# Mutating a minibinder against phosphinothricin acetyltransferase

The target was phosphinothricin acetyltransferase from Alphaproteobacteria: MILRPPRPRDAAEITAIQSEGLATGHASFREMPLDWDSFHDGYPLAVVAEDQGIVVGWSALSATSTRDVYAGVGEVSTYVSARGQGRGLGRALLHRLVTESEAQGWWTLIAQIFPENVASLALHRACGFAPLGVRRGLGRMSYGPMSGTWRDVAFLERRSAVAGQ

The starting design was a 69-residue minibinder: MEKELTLKEIEEKYGHKFSKDGDFNKDYKEFIKKNGKEKKLLFNILFAQYVKYKKLGIKDPNYKFKIKE

The two are predicted to dock like this:
């Protein structure tokens, strides 16, 4: 198992892993996965997990605002393929992303998680994210088993003890 | 209903042949043009399985993809 930066040759696997997660209907409001260009441009920091030449998961962060006062605030996204599940891979990916984010000066990370996604909630808490609350009926789902439903979103946050001090 | 189909059966059923290693935007546009926007979720499932199939180097023509319609 290798944790490393993404490369352009990972594009199909990164998209496929996101597609798999989105197909559950409990990963994101986003119906369509990112192509490589959108992934590369939208995620200034990302980590992939490679197992014997195959990408089996990734974790990435995006900026939350264009305002300079919030430049060090990132939102995290983690996707693990079915092949990689049950092996602690999500924790390894998110932990590495957190560590590298602090080294790059990201002082706060947030996560927005459907309450139905209990595994993701547990993962983020294991990596030091604290729940701040539930945002009620924040958005209307446009696809999957809950299409048309206004969904609650759990809001979690991790304030770095080393960056932004 | 869950079905198990070979790659060739999927290609015939949906009229779509995936790009060599999977190109989401190209494959999506072509698939949806032939099958309609209501098949977006099905496409995501098929695409993910196809990329896995290619990366594992599976050459068995009888390998089964699992789909729900």
């Amino acid at each position: 198992m290798i944790l490393r930066p993404p490369r352009p040759r990972d594009a199909a696997e990164i998209t496929a892993i996101q597609s798999e997660g989105l197909a559950t209907g409990h990963a994101s409001f986003r119906e369509m996965p990112l192509d490589w260009d959108s992934f590369h441009d939208g995620y200034p920091l990302a980590v992939v997990a490679e197992d014997q030449g195959i990408v089996v998961g990734w974790s990435a962060l995006s900026a939350t605002s264009t305002r300079d006062v919030y430049a060090g605030v990132g939102e995290v996204s983690t996707y693990v393929s079915a092949r990689g599940q049950g092996r602690g891979l999500g924790r390894a990916l998110l932990h590495r992303l957190v560590t590298e984010s602090e080294a790059q000066g990201w002082w706060t990370l947030i996560a927005q998680i459907f309450p139905e996604n209990v595994a993701s909630l547990a993962l983020h808490r294991a990596c030091g994210f604290a729940p701040l609350g539930v945002r009620r009926g924040l958005g209307r789902m446009s696809y999957g088993p809950m299409s048309g439903t206004w969904r609650d979103v759990a809001f979690l946050e991790r304030r770095s003890a080393v960056a932004g001090q | 209903m869950e079905k198990e189909l070979t790659l060739k059966e999927i290609e015939e059923k949906y009229g779509h042949k995936f790009s060599k290693d999977g190109d989401f935007n190209k494959d999506y546009k072509e698939f949806i043009k032939k099958n309609g926007k209501e098949k977006k979720l099905l496409f995501n499932i098929l695409f993910a399985q196809y990329v896995k199939y290619k990366k594992l180097g599976i050459k068995d023509p009888n390998y089964k993809f699992k789909i729900k319609e």

The site comprised a helical stretch of the target from Arg9 to Ala23, strand residues Ile54 to Val56, Ser81 and Arg83, and loops around Glu31 to Asp35 and Tyr143 to Pro145. All structures and outcomes here were computed, and none was measured in a laboratory. Each round mutated the best design so far, termed the template, and was compared with it. The first template was the starting design, which had no reliably modelled position on the target.

## 1. Asn25Arg

Once Asn25Arg was made in the binder's second helix, the predicted interaction with the target was roughly preserved. The longer, positively charged side chain left the binding mode unresolved, and the template was unchanged.

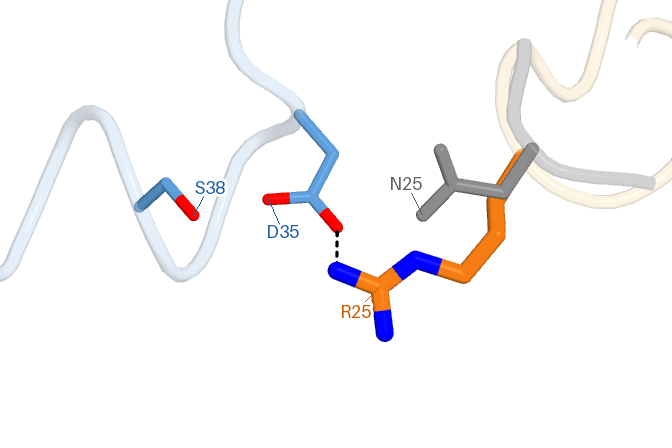
Asn25Arg near target Asp35 and Ser38, with the old side chain in gray, the new one in orange and target residues in blue. The close-ups each come from a single predicted structure, whose polar contacts are dashed; the text counts only contacts that most of the models share.

## 2. Phe47His

Predicted affinity following Phe47His, with the template as reference, decreased. The mutation placed a smaller, more polar ring in the binder's third helix. Neither design docked convincingly, so no contact could explain the decline, and Phe47 stayed.

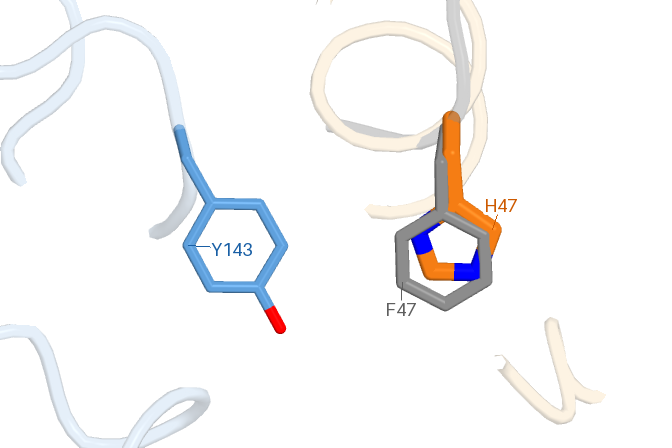
Phe47His near target Tyr143, with the old binder superimposed on the new pose.

## 3. Lys55Glu

Our calculations indicated that Lys55Glu disfavored complex formation. It reversed a charge in the third helix, but the binder's placement remained too uncertain to identify a partner for either residue. The mutation was discarded.

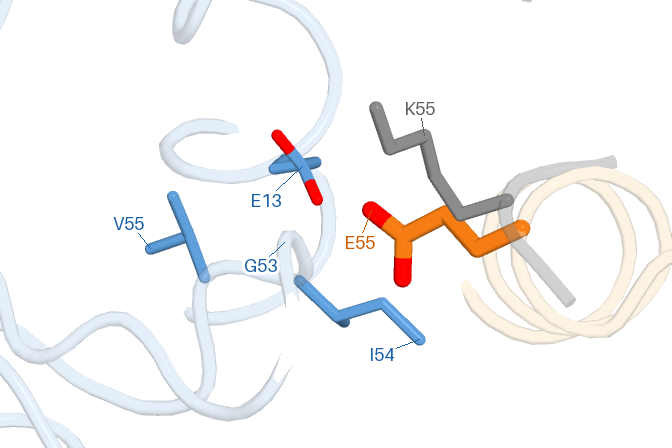
Lys55Glu with target Glu13, Gly53, Ile54 and Val55.

## 4. Lys40Ile

The change was Lys40Ile, and the binder's modelled hold became looser. A flexible, charged residue in the third helix gave way to a branched hydrophobic one. There were no dependable contacts to interpret, and Lys40 was retained.

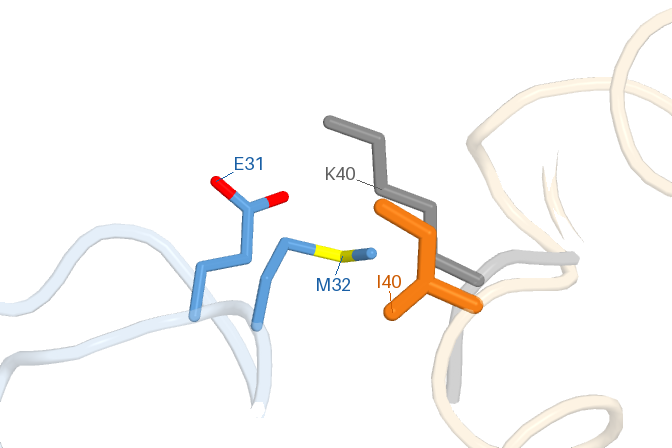
Lys40Ile beside target Glu31 and Met32.

## 5. Leu56Ala

Once Leu56Ala was made, the predicted interaction was undermined. Trimming this third-helix leucine to a methyl group removed hydrophobic surface, although the unsettled models could not show whether that was the cause. Leu56 was kept.

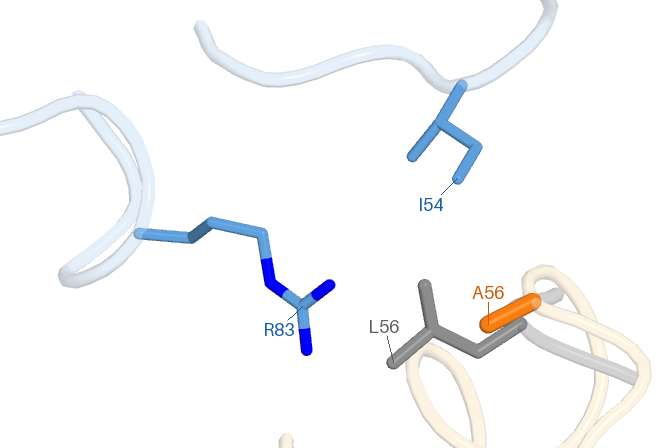
Leu56Ala near target Ile54 and Arg83.

## 6. Phe47Thr

Following Phe47Thr, computed affinity fell relative to the template. Again, no credible binding mode emerged. Both threonine and histidine had fared worse than phenylalanine, suggesting that a large nonpolar ring was useful here, perhaps to the binder's own fold. The template stood.

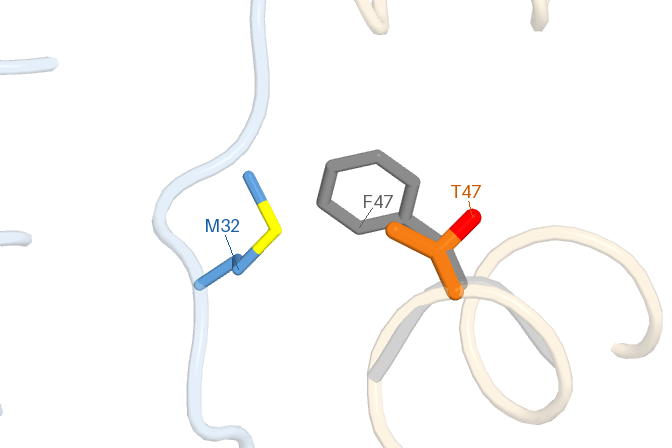
Phe47Thr near target Met32, with the old binder overlaid on the new pose.

## 7. Ile45Lys

Our calculations indicated that Ile45Lys worked against complex formation. It exchanged a hydrophobic side chain in the third helix for a charged one, but neither model was secure enough to supply an explanation. Ile45 remained.

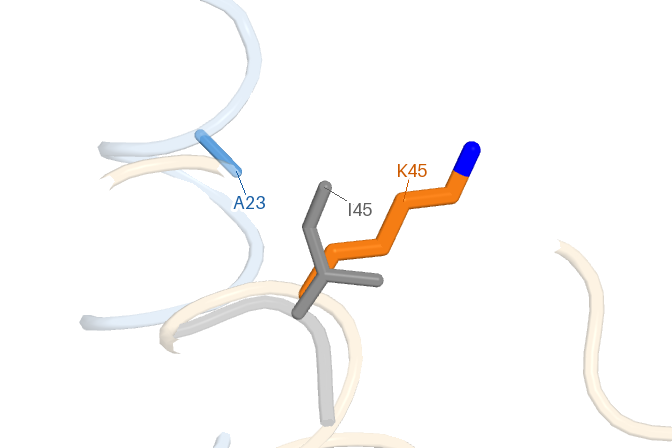
Ile45Lys beside target Ala23.

## 8. Asn44Tyr

With Asn44Tyr, the binder's predicted hold became far tighter. The design now adopted a well-defined position, in which Tyr44, on the third helix, lay against target Ser19, Leu22 and Pro33 and hydrogen-bonded to the backbone of target Glu31.

Tyrosine probably suited this spot because its ring could cover nonpolar surface between the target's helix and loop while its hydroxyl reached a polar partner. Asparagine was much shorter and offered little such surface. This design became the template.

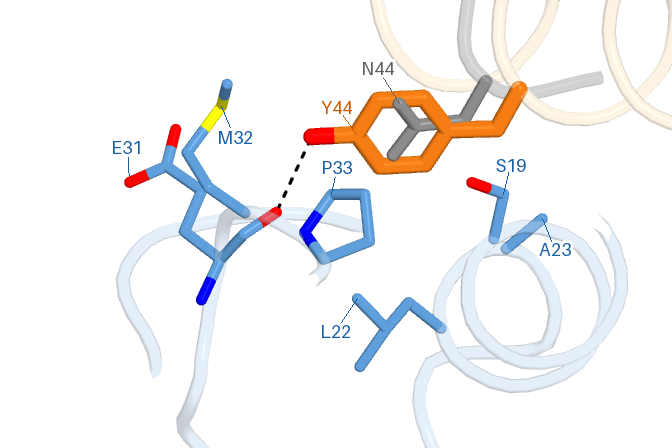
Asn44Tyr among target Ser19, Leu22, Ala23, Glu31, Met32 and Pro33.

## 9. Leu41Phe

Once Leu41Phe was made, the modelled interaction was severely undermined. Leu41, in the third helix, had rested against target Ala23 and Tyr143. Phenylalanine kept Ala23 but traded Tyr143 for Gly144 and Pro145. The rigid ring may have fitted poorly beside this loop, although the contacts alone did not account for so large a decline. Leu41 was retained.

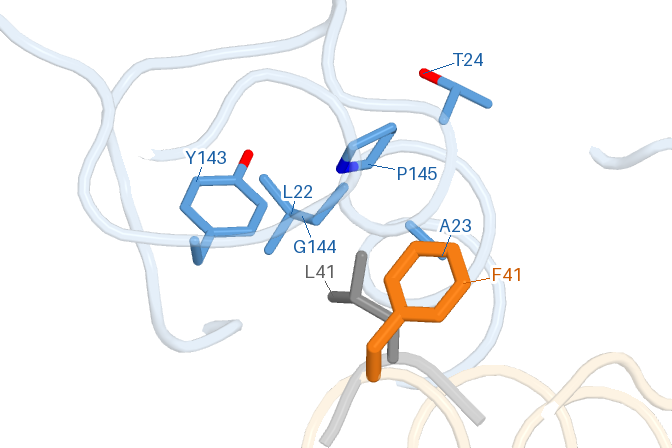
Leu41Phe with target Ala23 and the Tyr143 to Pro145 loop.

## 10. Lys40Ile

Lys40Ile was tried again, now alongside Tyr44, and predicted affinity decreased relative to the template. Lys40 had packed against target Glu31 and formed a salt bridge with it, whereas isoleucine only grazed that residue. Elsewhere, binder Leu41 gained contact with target Gly144, and binder Asn25 lost a hydrogen bond to target Asp35.

Giving up both the charge pair and most of the packing on Glu31 plausibly caused the decline. The mutation was dropped.

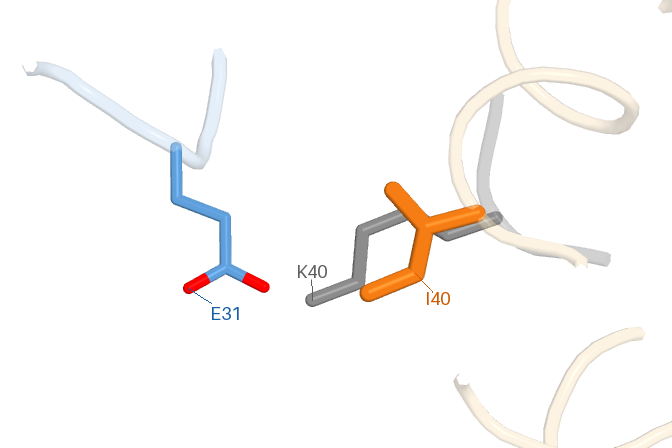
Lys40Ile facing target Glu31.

## 11. Phe24Met

Our calculations indicated that Phe24Met strongly disfavored complex formation. Phe24, in the second helix, had lain against target Thr15 and Pro33; with methionine, the binder no longer had a reliable placement at all. Aromatic rings stack well on proline, and a flexible chain probably could not replace that flat support. Phe24 stayed.

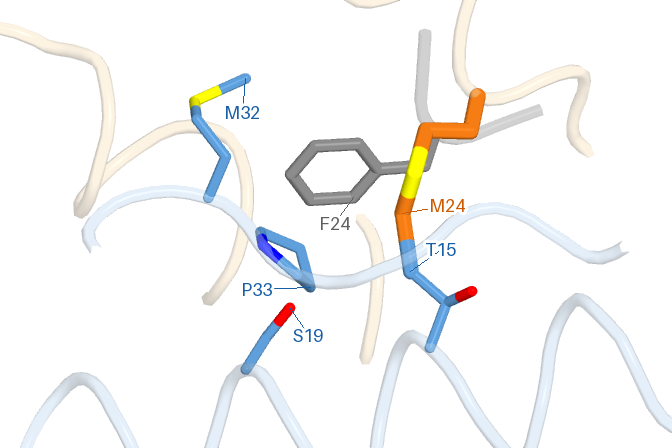
Phe24Met with target Thr15, Ser19, Met32 and Pro33.

## 12. Leu41Val and Lys55His

The changes were Leu41Val and Lys55His, and the computed hold became much looser. The shorter Val41 still touched target Ala23 but no longer reached Tyr143. His55 kept the packing against target Glu13, with a hydrogen bond replacing the lysine's salt bridge. Binder Ile45 also lost contact with target Glu20.

Reduced hydrophobic bulk and the missing charge pair could each have contributed, but their effects were not separated. Neither mutation was carried forward.

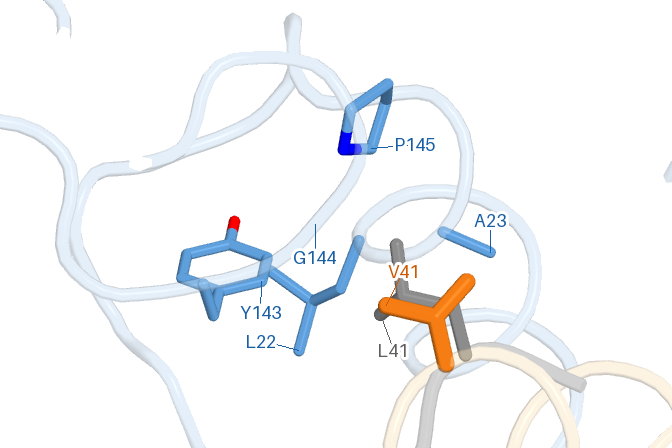
Leu41Val with target Leu22, Ala23 and the Tyr143 to Pro145 loop.

## 13. Lys52Tyr

Once Lys52Tyr was made, the predicted interaction was strengthened. Lys52, in the third helix, had made no persistent contact with the target. Tyrosine settled against target Ile54, Ser81 and Arg83 and hydrogen-bonded to the backbone of target Val55.

As at position 44, a ring combined packing with a backbone hydrogen bond. This apparently outweighed the loss of the hydrogen bond between binder Asn25 and target Asp35. The design became the template.

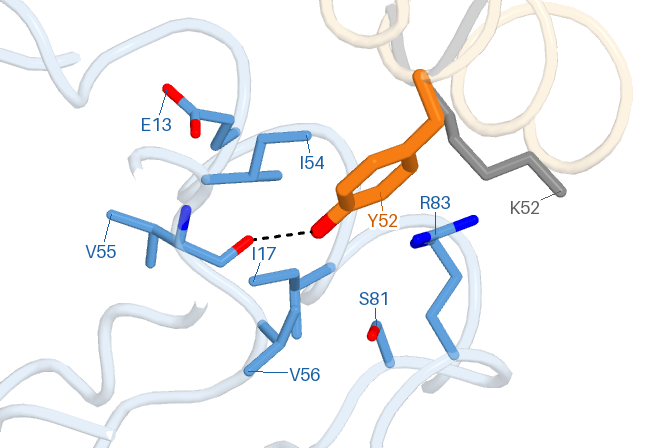
Lys52Tyr among target Ile54, Val55, Ser81 and Arg83.

## 14. Gly22Leu

Predicted affinity following Gly22Leu rose above that of the template. Gly22, in the binder loop preceding the second helix, had scarcely met target Ala12, whereas leucine packed against it. Covering the alanine's methyl group with a nonpolar side chain was the likely benefit, even though binder Phe24 lost contact with target Met32. The mutation was carried forward.

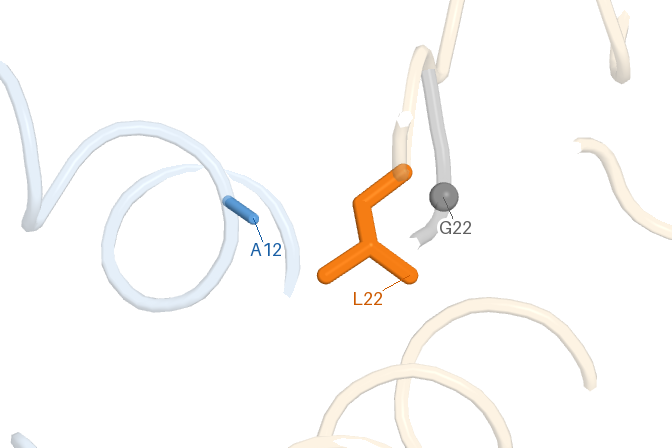
Gly22Leu beside target Ala12.

## 15. Lys40Leu and Leu41Ile

Our calculations indicated that Lys40Leu and Leu41Ile together favored complex formation. Leu40 gave up the salt bridge to target Glu31 but still packed against that residue. Ile41 kept the contacts with target Ala23 and Gly144 that leucine made in this template, while losing Tyr143. Elsewhere, binder Phe24 regained target Met32, and binder Ile45 and Phe47 lost target Glu20 and Ala16, respectively.

Neither the salt bridge nor the Tyr143 contact therefore seemed essential. Unlike isoleucine at position 40, leucine preserved the packing on Glu31, and it is also better suited to helices. The contacts did not clearly explain the gain, however, and neither mutation could be credited alone. Both entered the template.

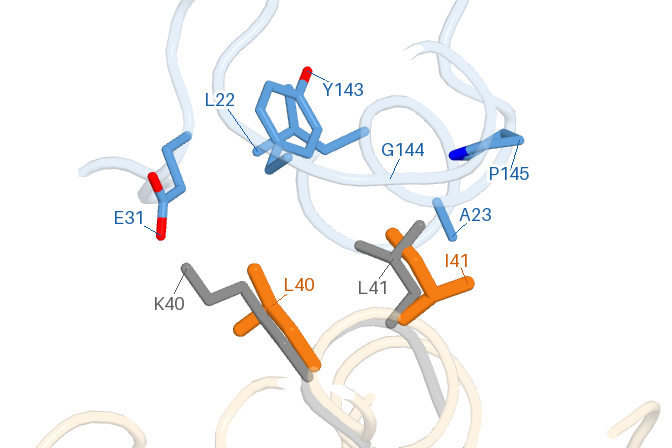
Lys40Leu and Leu41Ile with target Ala23, Glu31, Tyr143 and Gly144.

## 16. Ile45His

The change was Ile45His, and the modelled hold was neither appreciably tighter nor looser. Histidine packed against target Ala23, as isoleucine had. Binder Phe47 regained target Ala16, and binder Lys55 gained a hydrogen bond to the backbone of target Arg9, without clear net benefit. The position appeared to tolerate a polar ring, although lysine had fared worse in the starting design. Ile45 was kept.

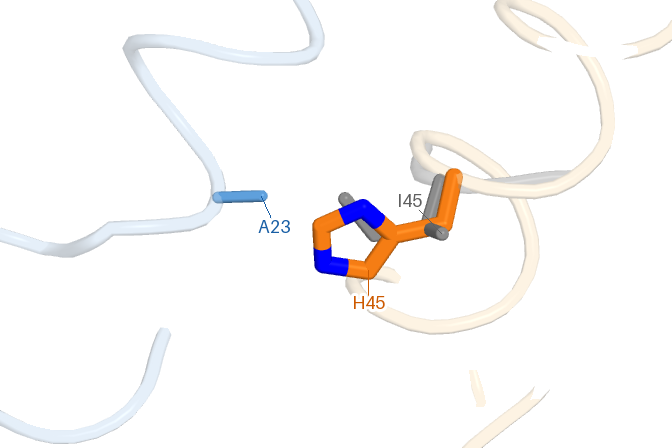
Ile45His beside target Ala23.

## The final design and what the target favors

The best design came from round 15 and carried Gly22Leu, Lys40Leu, Leu41Ile, Asn44Tyr and Lys52Tyr. It had a confidently modelled interface and was predicted to bind far better than the starting design.

Its sequence was: MEKELTLKEIEEKYGHKFSKDLDFNKDYKEFIKKNGKEKLILFYILFAQYVYYKKLGIKDPNYKFKIKE

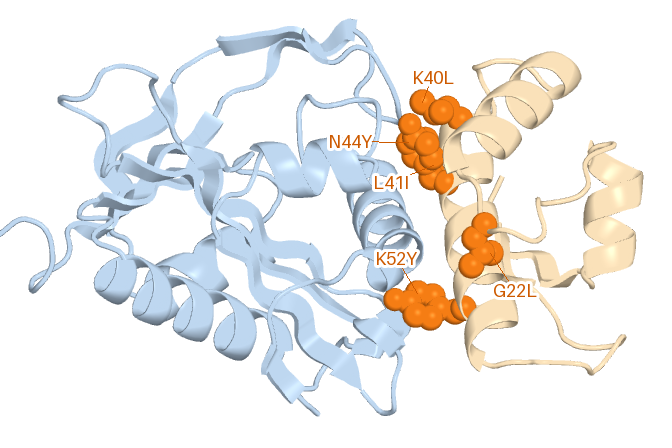
The final complex, with the target in pale blue, the binder in pale orange and side chains differing from the start as orange spheres.

The predictions favored a binder helix laid along the target's Ala12 to Ala23 stretch and secured by two tyrosines, each combining packing with a backbone hydrogen bond. Binder Tyr44 lay between target Ser19, Leu22 and Pro33, and binder Tyr52 against target Ile54, Ser81 and Arg83. Between them, binder Ala48 and Val51 covered target Ala16, though neither was varied. Binder Phe24 supplied an aromatic face for target Thr15, Met32 and Pro33, and binder Leu22 a hydrophobic cover for target Ala12.

Near target Ala23, the models preferred leucine at binder position 41, or isoleucine when paired with Leu40, and accepted isoleucine or histidine at 45. Target Glu31 appeared to suit a residue at 40 that could pack against it. Lysines at binder positions 37 and 55 formed salt bridges with target Glu31 and Glu13, respectively.

The predictions argued against methionine at binder position 24, isoleucine at 40, phenylalanine at 41, and Val41 combined with His55. With less certainty, because those designs lacked a settled binding mode, they also disfavored lysine at 45, histidine or threonine at 47, glutamate at 55 and alanine at 56.